# Designing a minibinder for Aeropyrum Rpo8

The target is DNA-directed RNA polymerase subunit Rpo8 from Aeropyrum.

Target sequence: MAKKLDLKIESMEPGKLQGQLIATAKSKKATVMFDVIKDLVPLSEGDRIVIEVLEEKPKSLDKYVFCGHGYKVPSEKSGVDILSVWGILFVFEPQIELELDKKYYVCISKRERRRSRKKAS

Starting binder sequence: DRIFELIRLVTRRNVLADLLEEGKTDDKELLRQLDELIEAVRNGDESEEVYQLLTAAQKAFFKIIKAVN

Structure prediction before any mutation:
Amino acid sequence: MAKKLDLKIESMEPGKLQGQLIATAKSKKATVMFDVIKDLVPLSEGDRIVIEVLEEKPKSLDKYVFCGHGYKVPSEKSGVDILSVWGILFVFEPQIELELDKKYYVCISKRERRRSRKKAS
Amino acid sequence: DRIFELIRLVTRRNVLADLLEEGKTDDKELLRQLDELIEAVRNGDESEEVYQLLTAAQKAFFKIIKAVN
Repeated sequence: MAKKLDLKIESMEPGKLQGQLIATAKSKKATVMFDVIKDLVPLSEGDRIVIEVLEEKPKSLDKYVFCGHGYKVPSEKSGVDILSVWGILFVFEPQIELELDKKYYVCISKRERRRSRKKAS
Repeated sequence: DRIFELIRLVTRRNVLADLLEEGKTDDKELLRQLDELIEAVRNGDESEEVYQLLTAAQKAFFKIIKAVN
């Protein structure tokens, strides 16, 4: 099972602890809120990213700025899935239909910052 | 918010316990600190001391993750 979400980081707010940021990334149909540990993952507000949720480790990690192995955790909030990857929380709304306690790889890649073909390059 | 912090801490504690069992780290003190911090957060402790300990534990934990991966 594989899920692939194409998103834009709409905001990046300080988290509770120094060095922790909370990113909100959105598409037309989905929102993912997730932790960003500043020294670990080079992401910024405005970045376009792809988040992949995979049952198996990718053959190559070269394209990813982050790839970790974690699991679905229980959530009291209906309509969301929460994955915890080394205690980095990814909150998916709407749910992506993950199995409880099953492990997944969560991998993030950056898309090229090319807008639509209106830009001269 | 407090529930998400507990999920973060418990997950990190369990990952660290696995790394210790596998011999990939020897930082048993961090495991003890995470257990104490989980209890403090569960009890609603918002003191500056707990904040500083949480910050230090986060830094120490991700230093280990970076070294192992």

All structures here are computed, and every effect on binding reflects a prediction model's assessment of the interface rather than a measurement.

## The two contact helices

The first mutant combines E5D, R12H, L54K and F62Y. In the binder's helix 1, Glu5 grazes the target's Leu17, and Arg12 hydrogen-bonds to the target's Gly87 backbone. In helix 3, Leu54 rests on Leu17, and Phe62 covers the target's Ile37, Leu40 and Ile88.

It comes out far behind the starting design in the prediction, with no reliable binding pose. A hydroxyl on that hydrophobic patch may be costly, as may losing arginine's reach, but the effects cannot be separated.

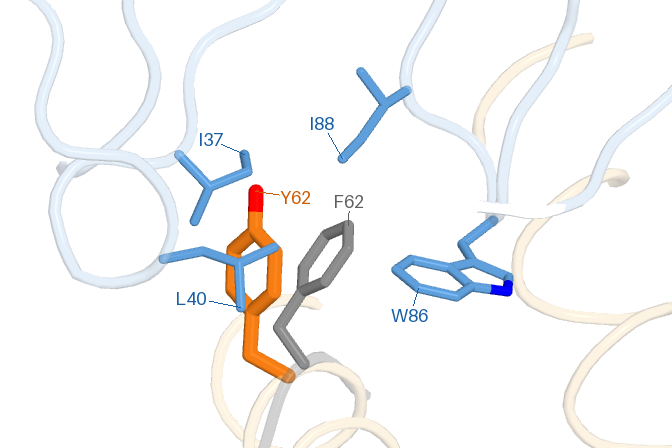
F62Y near target Ile37, Leu40, Trp86 and Ile88, with the mutant overlaid on the earlier pose (old side chain gray, new one orange, target residues blue). Here and below, any dashes link polar atoms that lie close in one sampled model; a bond that most other predictions lack is treated as absent in the text.

Next come E5D, R8K, Y51F and K66E. Arg8 forms a salt bridge with the target's Asp35 and lies against Leu89, while Tyr51 contacts the target's Leu17 and hydrogen-bonds to the Gln18 backbone. Glu5 and Lys66 only brush target Leu17 and Asp39, respectively.

This mutant also scores far below the start and cannot be placed confidently. Possible causes include the shorter side chain at 8, the missing hydroxyl at 51 and a negative charge beside Asp39.

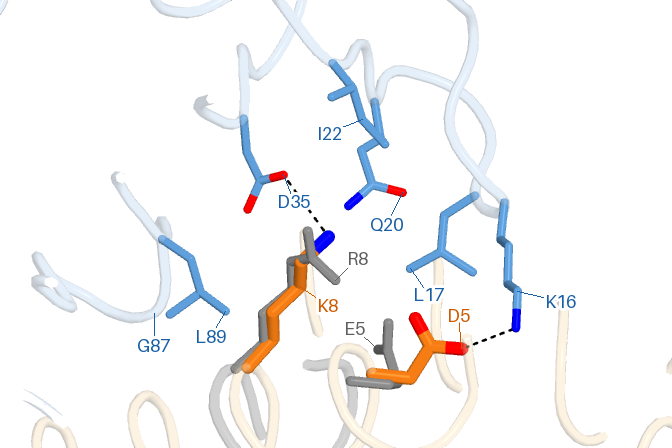
R8K and E5D with target Lys16, Leu17, Asp35 and Leu89.

Y51Q replaces the tyrosine at the target's Leu17 and Gln18, and N69L changes the binder's last residue, which touches the target's Trp86.

The prediction puts the pair about level with the start, and neither is kept. Gln51 makes only glancing contact, while Leu69 still meets Trp86. Binder Glu5 gains contact with target Lys16, and binder Thr11 leaves Trp86 and Gly87. Tyr51's hydrogen bond appears dispensable in this combination.

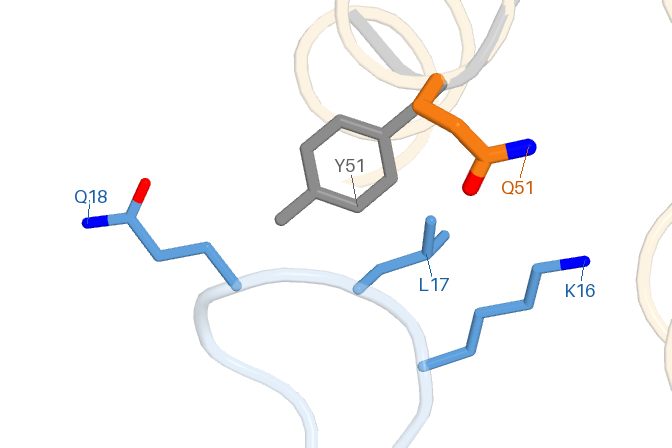
Y51Q beside target Lys16, Leu17 and Gln18.

R8S removes the arginine that pairs with the target's Asp35. With it comes T55V, at a threonine just within reach of the target's Leu17 and Gln18.

The mutant comes out behind. Ser8 hydrogen-bonds to the Gly87 backbone and Val55 settles against Leu17 and Gln18, but the salt bridge is gone and binder Ile7 loses target Leu89. New hydrogen bonds from binder Thr11 and Arg12 apparently do not compensate.

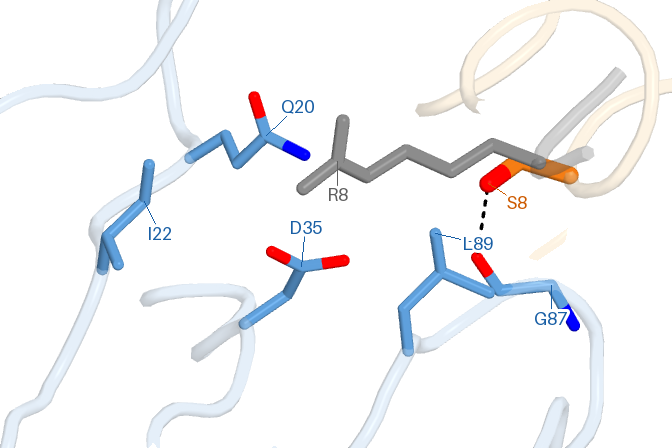
R8S with target Asp35, Gly87 and Leu89.

F4L shrinks the side chain lying across the target's Ile82, Leu89 and Val91, and N69T alters the terminal contact with the target's Trp86.

Together they score about even with the start and are set aside. Leu4 reaches only Leu89, and Thr69 stays on Trp86. Position 4 seems not to require an aromatic ring.

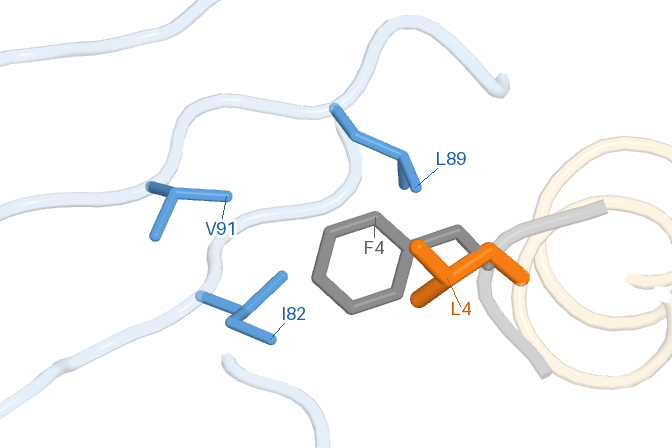
F4L against target Ile82, Leu89 and Val91.

R8K is now tested alone, changing the residue that meets the target's Asp35 and Leu89 while preserving its charge.

It comes out far behind in the prediction. Lys8 retains both the salt bridge and the Leu89 contact, so the contacts do not explain the drop. Arginine's broad, flat guanidinium group may fit here in a way that lysine's amine cannot.

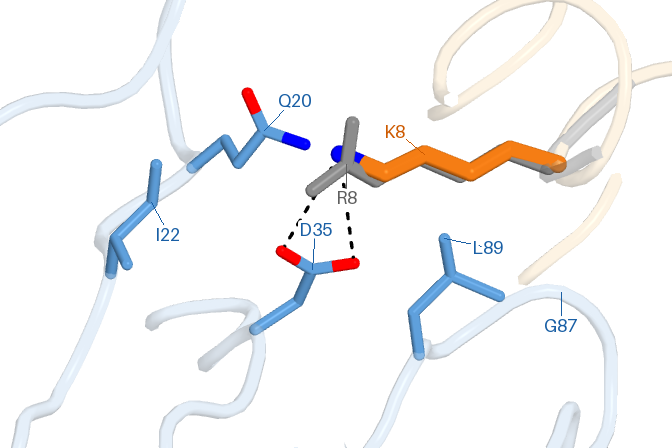
R8K near target Ile22, Asp35, Gly87 and Leu89.

The next mutant carries R8Y, R12L, T55E and F62Y. It replaces the arginines facing the target's Asp35 and Gly87, the threonine near its Leu17 and the phenylalanine on its Ile37 patch.

It scores far below the start, without a dependable pose. Neither tyrosine nor leucine can form a salt bridge, and position 62 again gains a polar group, so several causes are plausible.

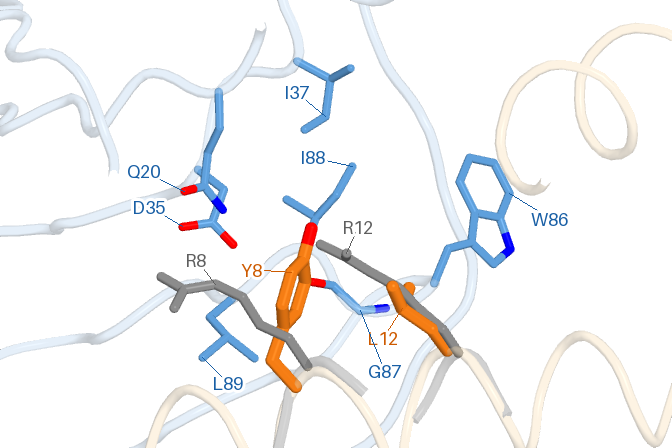
R8Y and R12L near target Asp35, Trp86, Gly87 and Leu89, with the mutant overlaid on the earlier pose.

I3D changes an isoleucine with no lasting target contact, and R12N shortens the residue that bonds to the target's Gly87 backbone.

The prediction leaves this pair far behind, with its placement uncertain. Asparagine may be too short to stand in for arginine, though Asp3 could also contribute.

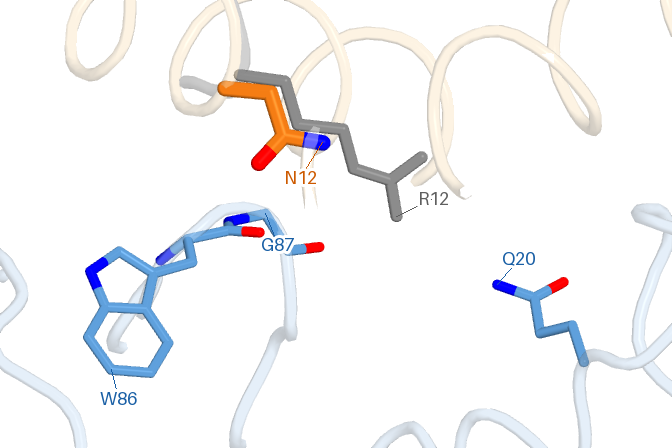
R12N beside target Gln20, Trp86 and Gly87.

## Helix 3 and the Trp86 region

Y51S, T55Y, F62Y and N69S run along helix 3 to the binder's end. The original residues at 51 and 55 face the target's Leu17 and Gln18, Phe62 covers its hydrophobic patch, and Asn69 touches its Trp86.

The mutant scores far below the start, and no convincing pose emerges. Every mutant containing Tyr62 has fared this way, which suggests the patch disfavors a hydroxyl, although F62Y never appears alone.

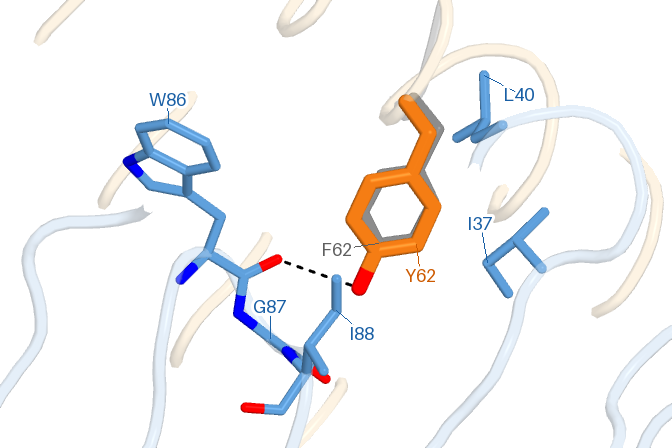
F62Y among target Ile37, Leu40, Trp86 and Ile88.

E5Y and Y51F alter residues near the target's Leu17. Alongside them, F61Y changes a ring resting on the target's Trp86, and F62L changes its neighbor on Ile37, Leu40 and Ile88.

This combination comes out far behind, again lacking a reliable pose. Leucine may fill the patch less well than phenylalanine, but no individual mutation can be blamed.

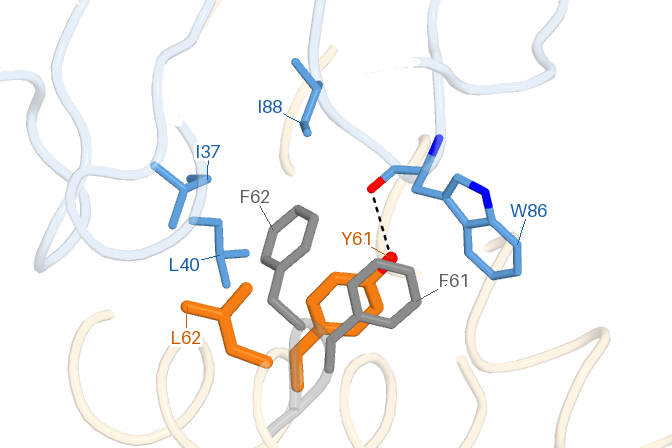
F62L and F61Y with target Ile37, Leu40, Trp86 and Ile88.

R12D reverses the charge of the residue bonded to the target's Gly87, while F62L again replaces the ring on the Ile37 patch.

The pair scores far below the start and has no trustworthy placement. Aspartate cannot donate arginine's hydrogen bond and may be repelled by the target's Asp35. Poorer packing at 62 could add to that.

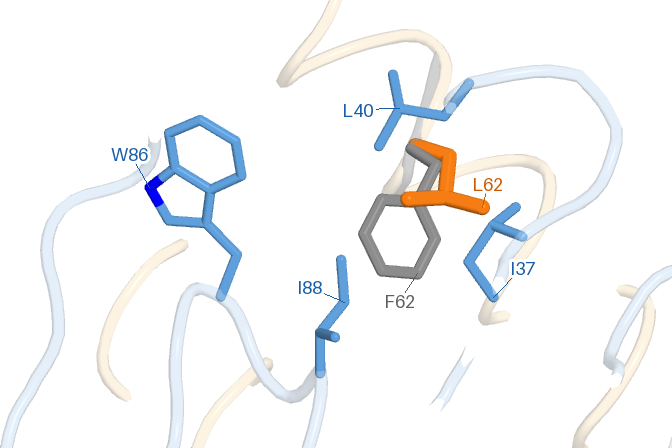
F62L near target Ile37, Leu40 and Ile88, with the mutant overlaid on the earlier pose.

## The N-terminal end and the target's loops

F4Y adds a hydroxyl to the ring on the target's Ile82, Leu89 and Val91.

The prediction is essentially unchanged, so Phe4 stays. Tyr4 keeps Ile82 and Leu89 but loses Val91, and binder Thr11 gains a hydrogen bond to target Tyr71. As with leucine, the site appears tolerant.

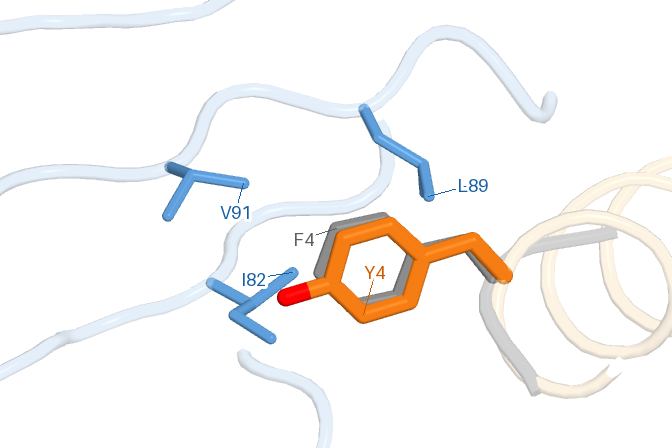
F4Y against target Ile82, Leu89 and Val91.

I3E, L34F, L54K and T55V arrive together. Neither Ile3 nor Leu34, in helix 2, has a stable target contact. Leu54 rests on the target's Leu17, and Thr55 skims Leu17 and Gln18.

This mutant comes out ahead and becomes the best design so far, with all four mutations carried forward. Glu3 hydrogen-bonds to the target's Ser75 and Glu76 backbone, plausibly anchoring the start of helix 1. Lys54 preserves the Leu17 contact, and Val55 offers a more hydrophobic surface to Leu17 and Gln18. Binder Ile65 gains target Leu40, while Phe34 remains off the interface.

The credit cannot be divided. L54K and T55V both appeared in losing mutants earlier, showing how little a combined result says about each member.

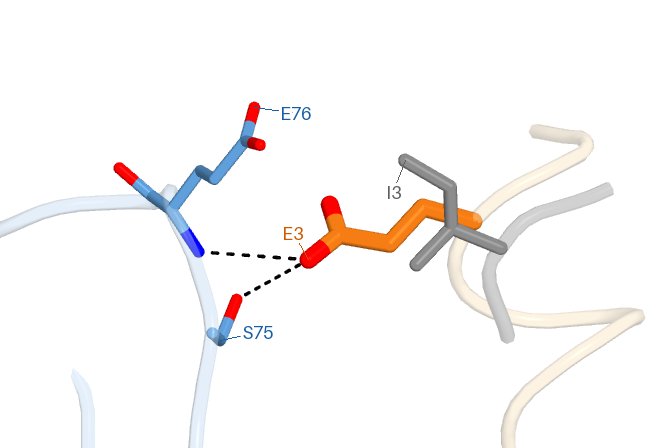
I3E beside target Ser75 and Glu76.

F61Y is tried alone on this design, in which Phe61 only grazes the target's Trp86.

It scores above the best design so far and is kept. Tyr61 lies against Trp86 and hydrogen-bonds to its backbone, though binder Thr11 loses contact with target Tyr71. The hydroxyl probably helps because it finds a polar partner while the ring still provides packing.

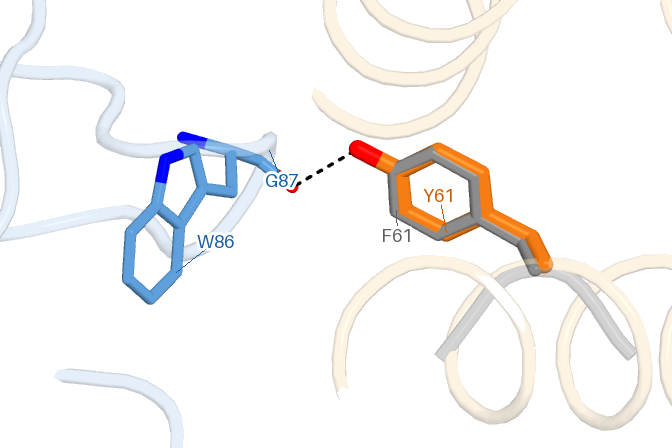
F61Y with target Trp86 and Gly87.

I7L reshapes the side chain on the target's Val73 and Leu89, and Y61K replaces the tyrosine bonded to the target's Trp86.

The pair falls far behind in the prediction, with no confident placement. Lysine lacks the ring and hydroxyl that suited position 61, and leucine's different branching may also fit poorly at 7.

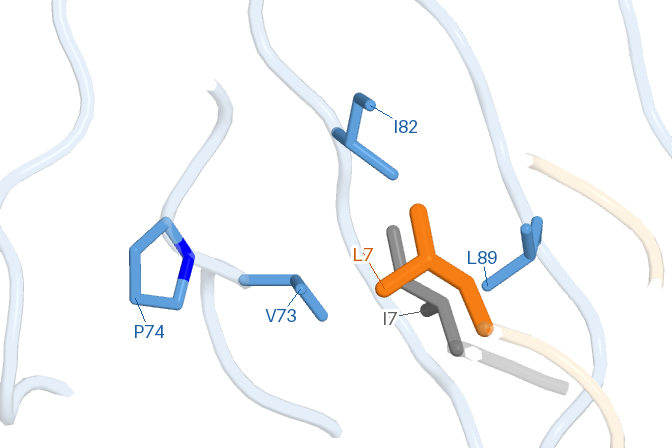
I7L near target Val73, Pro74, Ile82 and Leu89.

D1V changes a residue in faint contact with the target's Lys16. E3L replaces the glutamate bonded to the target's Ser75 and Glu76 backbone.

The mutant scores below the best design so far. Val1 remains marginal, Leu3 makes no lasting contact, and binder Phe4 loses target Lys77 and Val91. This supports an anchoring role for Glu3, despite the like charge on nearby Glu76, although D1V may share the cost.

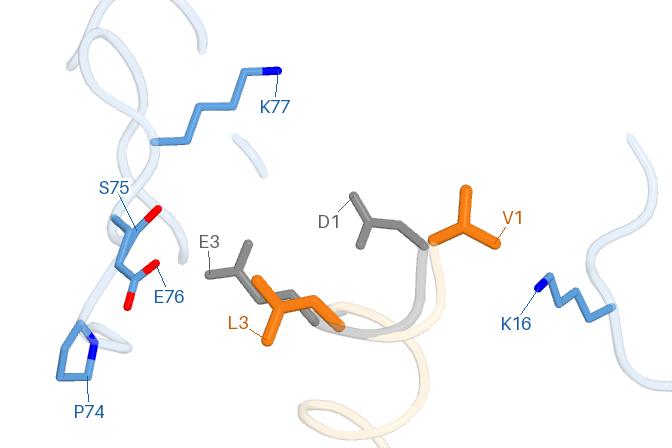
E3L and D1V with target Lys16, Ser75, Glu76 and Lys77.

## Helix 1 along the target's strands

R8K returns on the current design, where Arg8 still meets the target's Asp35 and Leu89.

It comes out behind, though less steeply than before. Lys8 again keeps both contacts, but hydrogen bonds disappear between binder Glu3 and target Glu76, and between binder Arg12 and target Gln20. Arg8 may help position the whole helix, something charge alone does not seem to achieve.

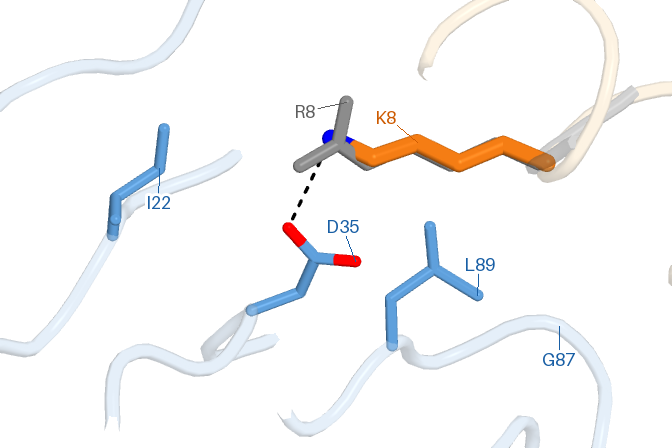
R8K with target Ile22, Asp35, Gly87 and Leu89.

D1Y and N69D alter the binder's two ends, where Asp1 brushes the target's Lys16 and Asn69 touches its Trp86.

This mutant scores far below the best design so far. Asp69 stays on Trp86 and Tyr1 reaches target Met33 and Val91, but binder Glu3 loses its hydrogen bonds and Phe4 leaves target Lys77. The bulky tyrosine may draw helix 1 off its anchor, though the added charge at 69 could also matter.

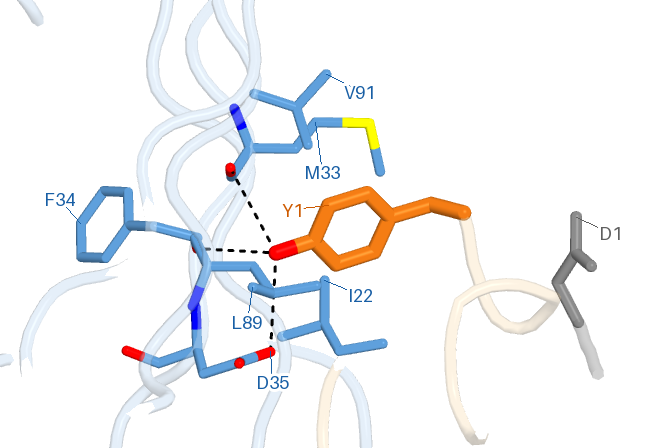
D1Y near target Met33, Leu89 and Val91, with the old binder overlaid on the new pose.

F4L is paired with L20I. Phe4 now contacts the target's Lys77, Ile82 and Val91, while binder Leu20 makes no regular target contact.

The pair comes out ahead in the prediction, and both mutations are kept. Leu4 rests on Lys77 and Leu89, and Ile20 stays off the interface. Binder Glu3 gains a salt bridge to Lys77 and sits against Ser75, while Arg12 loses its bond to target Gln20. The smaller leucine may let Glu3 settle closer to the loop, which would explain why F4L with N69T made no difference before Glu3 was present. An indirect effect of L20I remains possible.

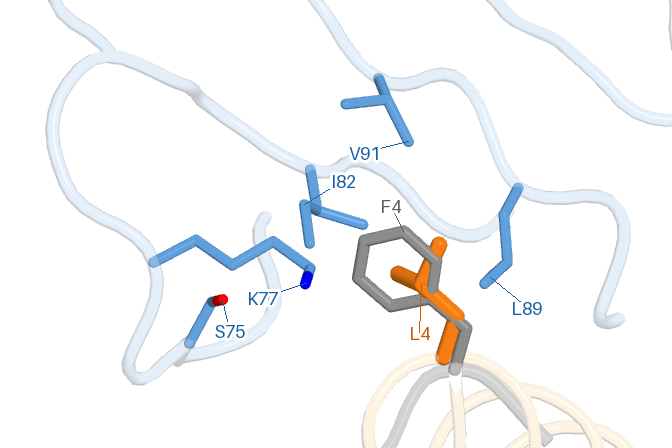
F4L with target Ser75, Lys77, Ile82, Leu89 and Val91.

## The whole interface

That last mutant is the best overall. It carries I3E, F4L, L20I, L34F, L54K, T55V and F61Y, and scores far above the start with a confidently predicted interface.

Final binder sequence: DRELELIRLVTRRNVLADLIEEGKTDDKELLRQFDELIEAVRNGDESEEVYQLKVAAQKAYFKIIKAVN

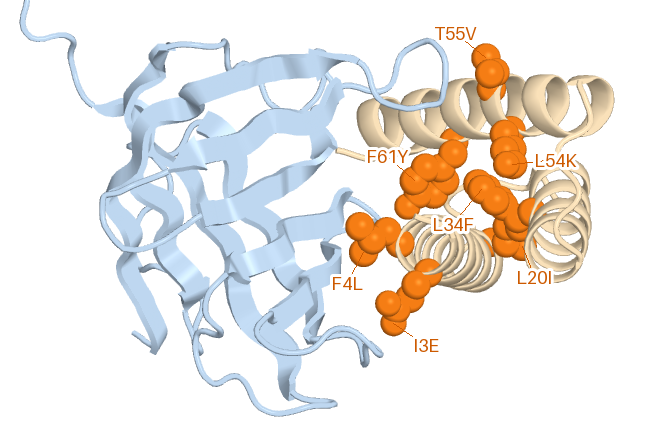
The final complex, with the target pale blue, the binder pale orange and side chains that differ from the start as orange spheres.

On helix 1, the predictions favor Glu3 against the target's Ser75–Lys77 loop, supported by Asp1 pairing with Lys77. Binder Leu4 and Ile7 supply hydrophobic contact around target Leu89, and Thr11 hydrogen-bonds to target Ser84. Arginine is preferred at 8 and apparently at 12: both pair with the target's Asp35 in the final model, and Arg12 also bonds to the Gly87 backbone.

On helix 3, they favor Tyr61, whose ring and hydroxyl both engage the target's Trp86, and Phe62 on the nonpolar patch of Ile37, Leu40 and Ile88. Binder Tyr51, Lys54 and Val55 cover target Leu17, and Lys66 pairs with target Asp39. Positions 4, 51 and 69 appear more forgiving.

The predictions argue most directly against lysine at 8. With less certainty, because these mutations came in combinations, they also disfavor replacing Arg12 or Phe62, lysine at 61, leucine at 3 and a bulky residue at 1.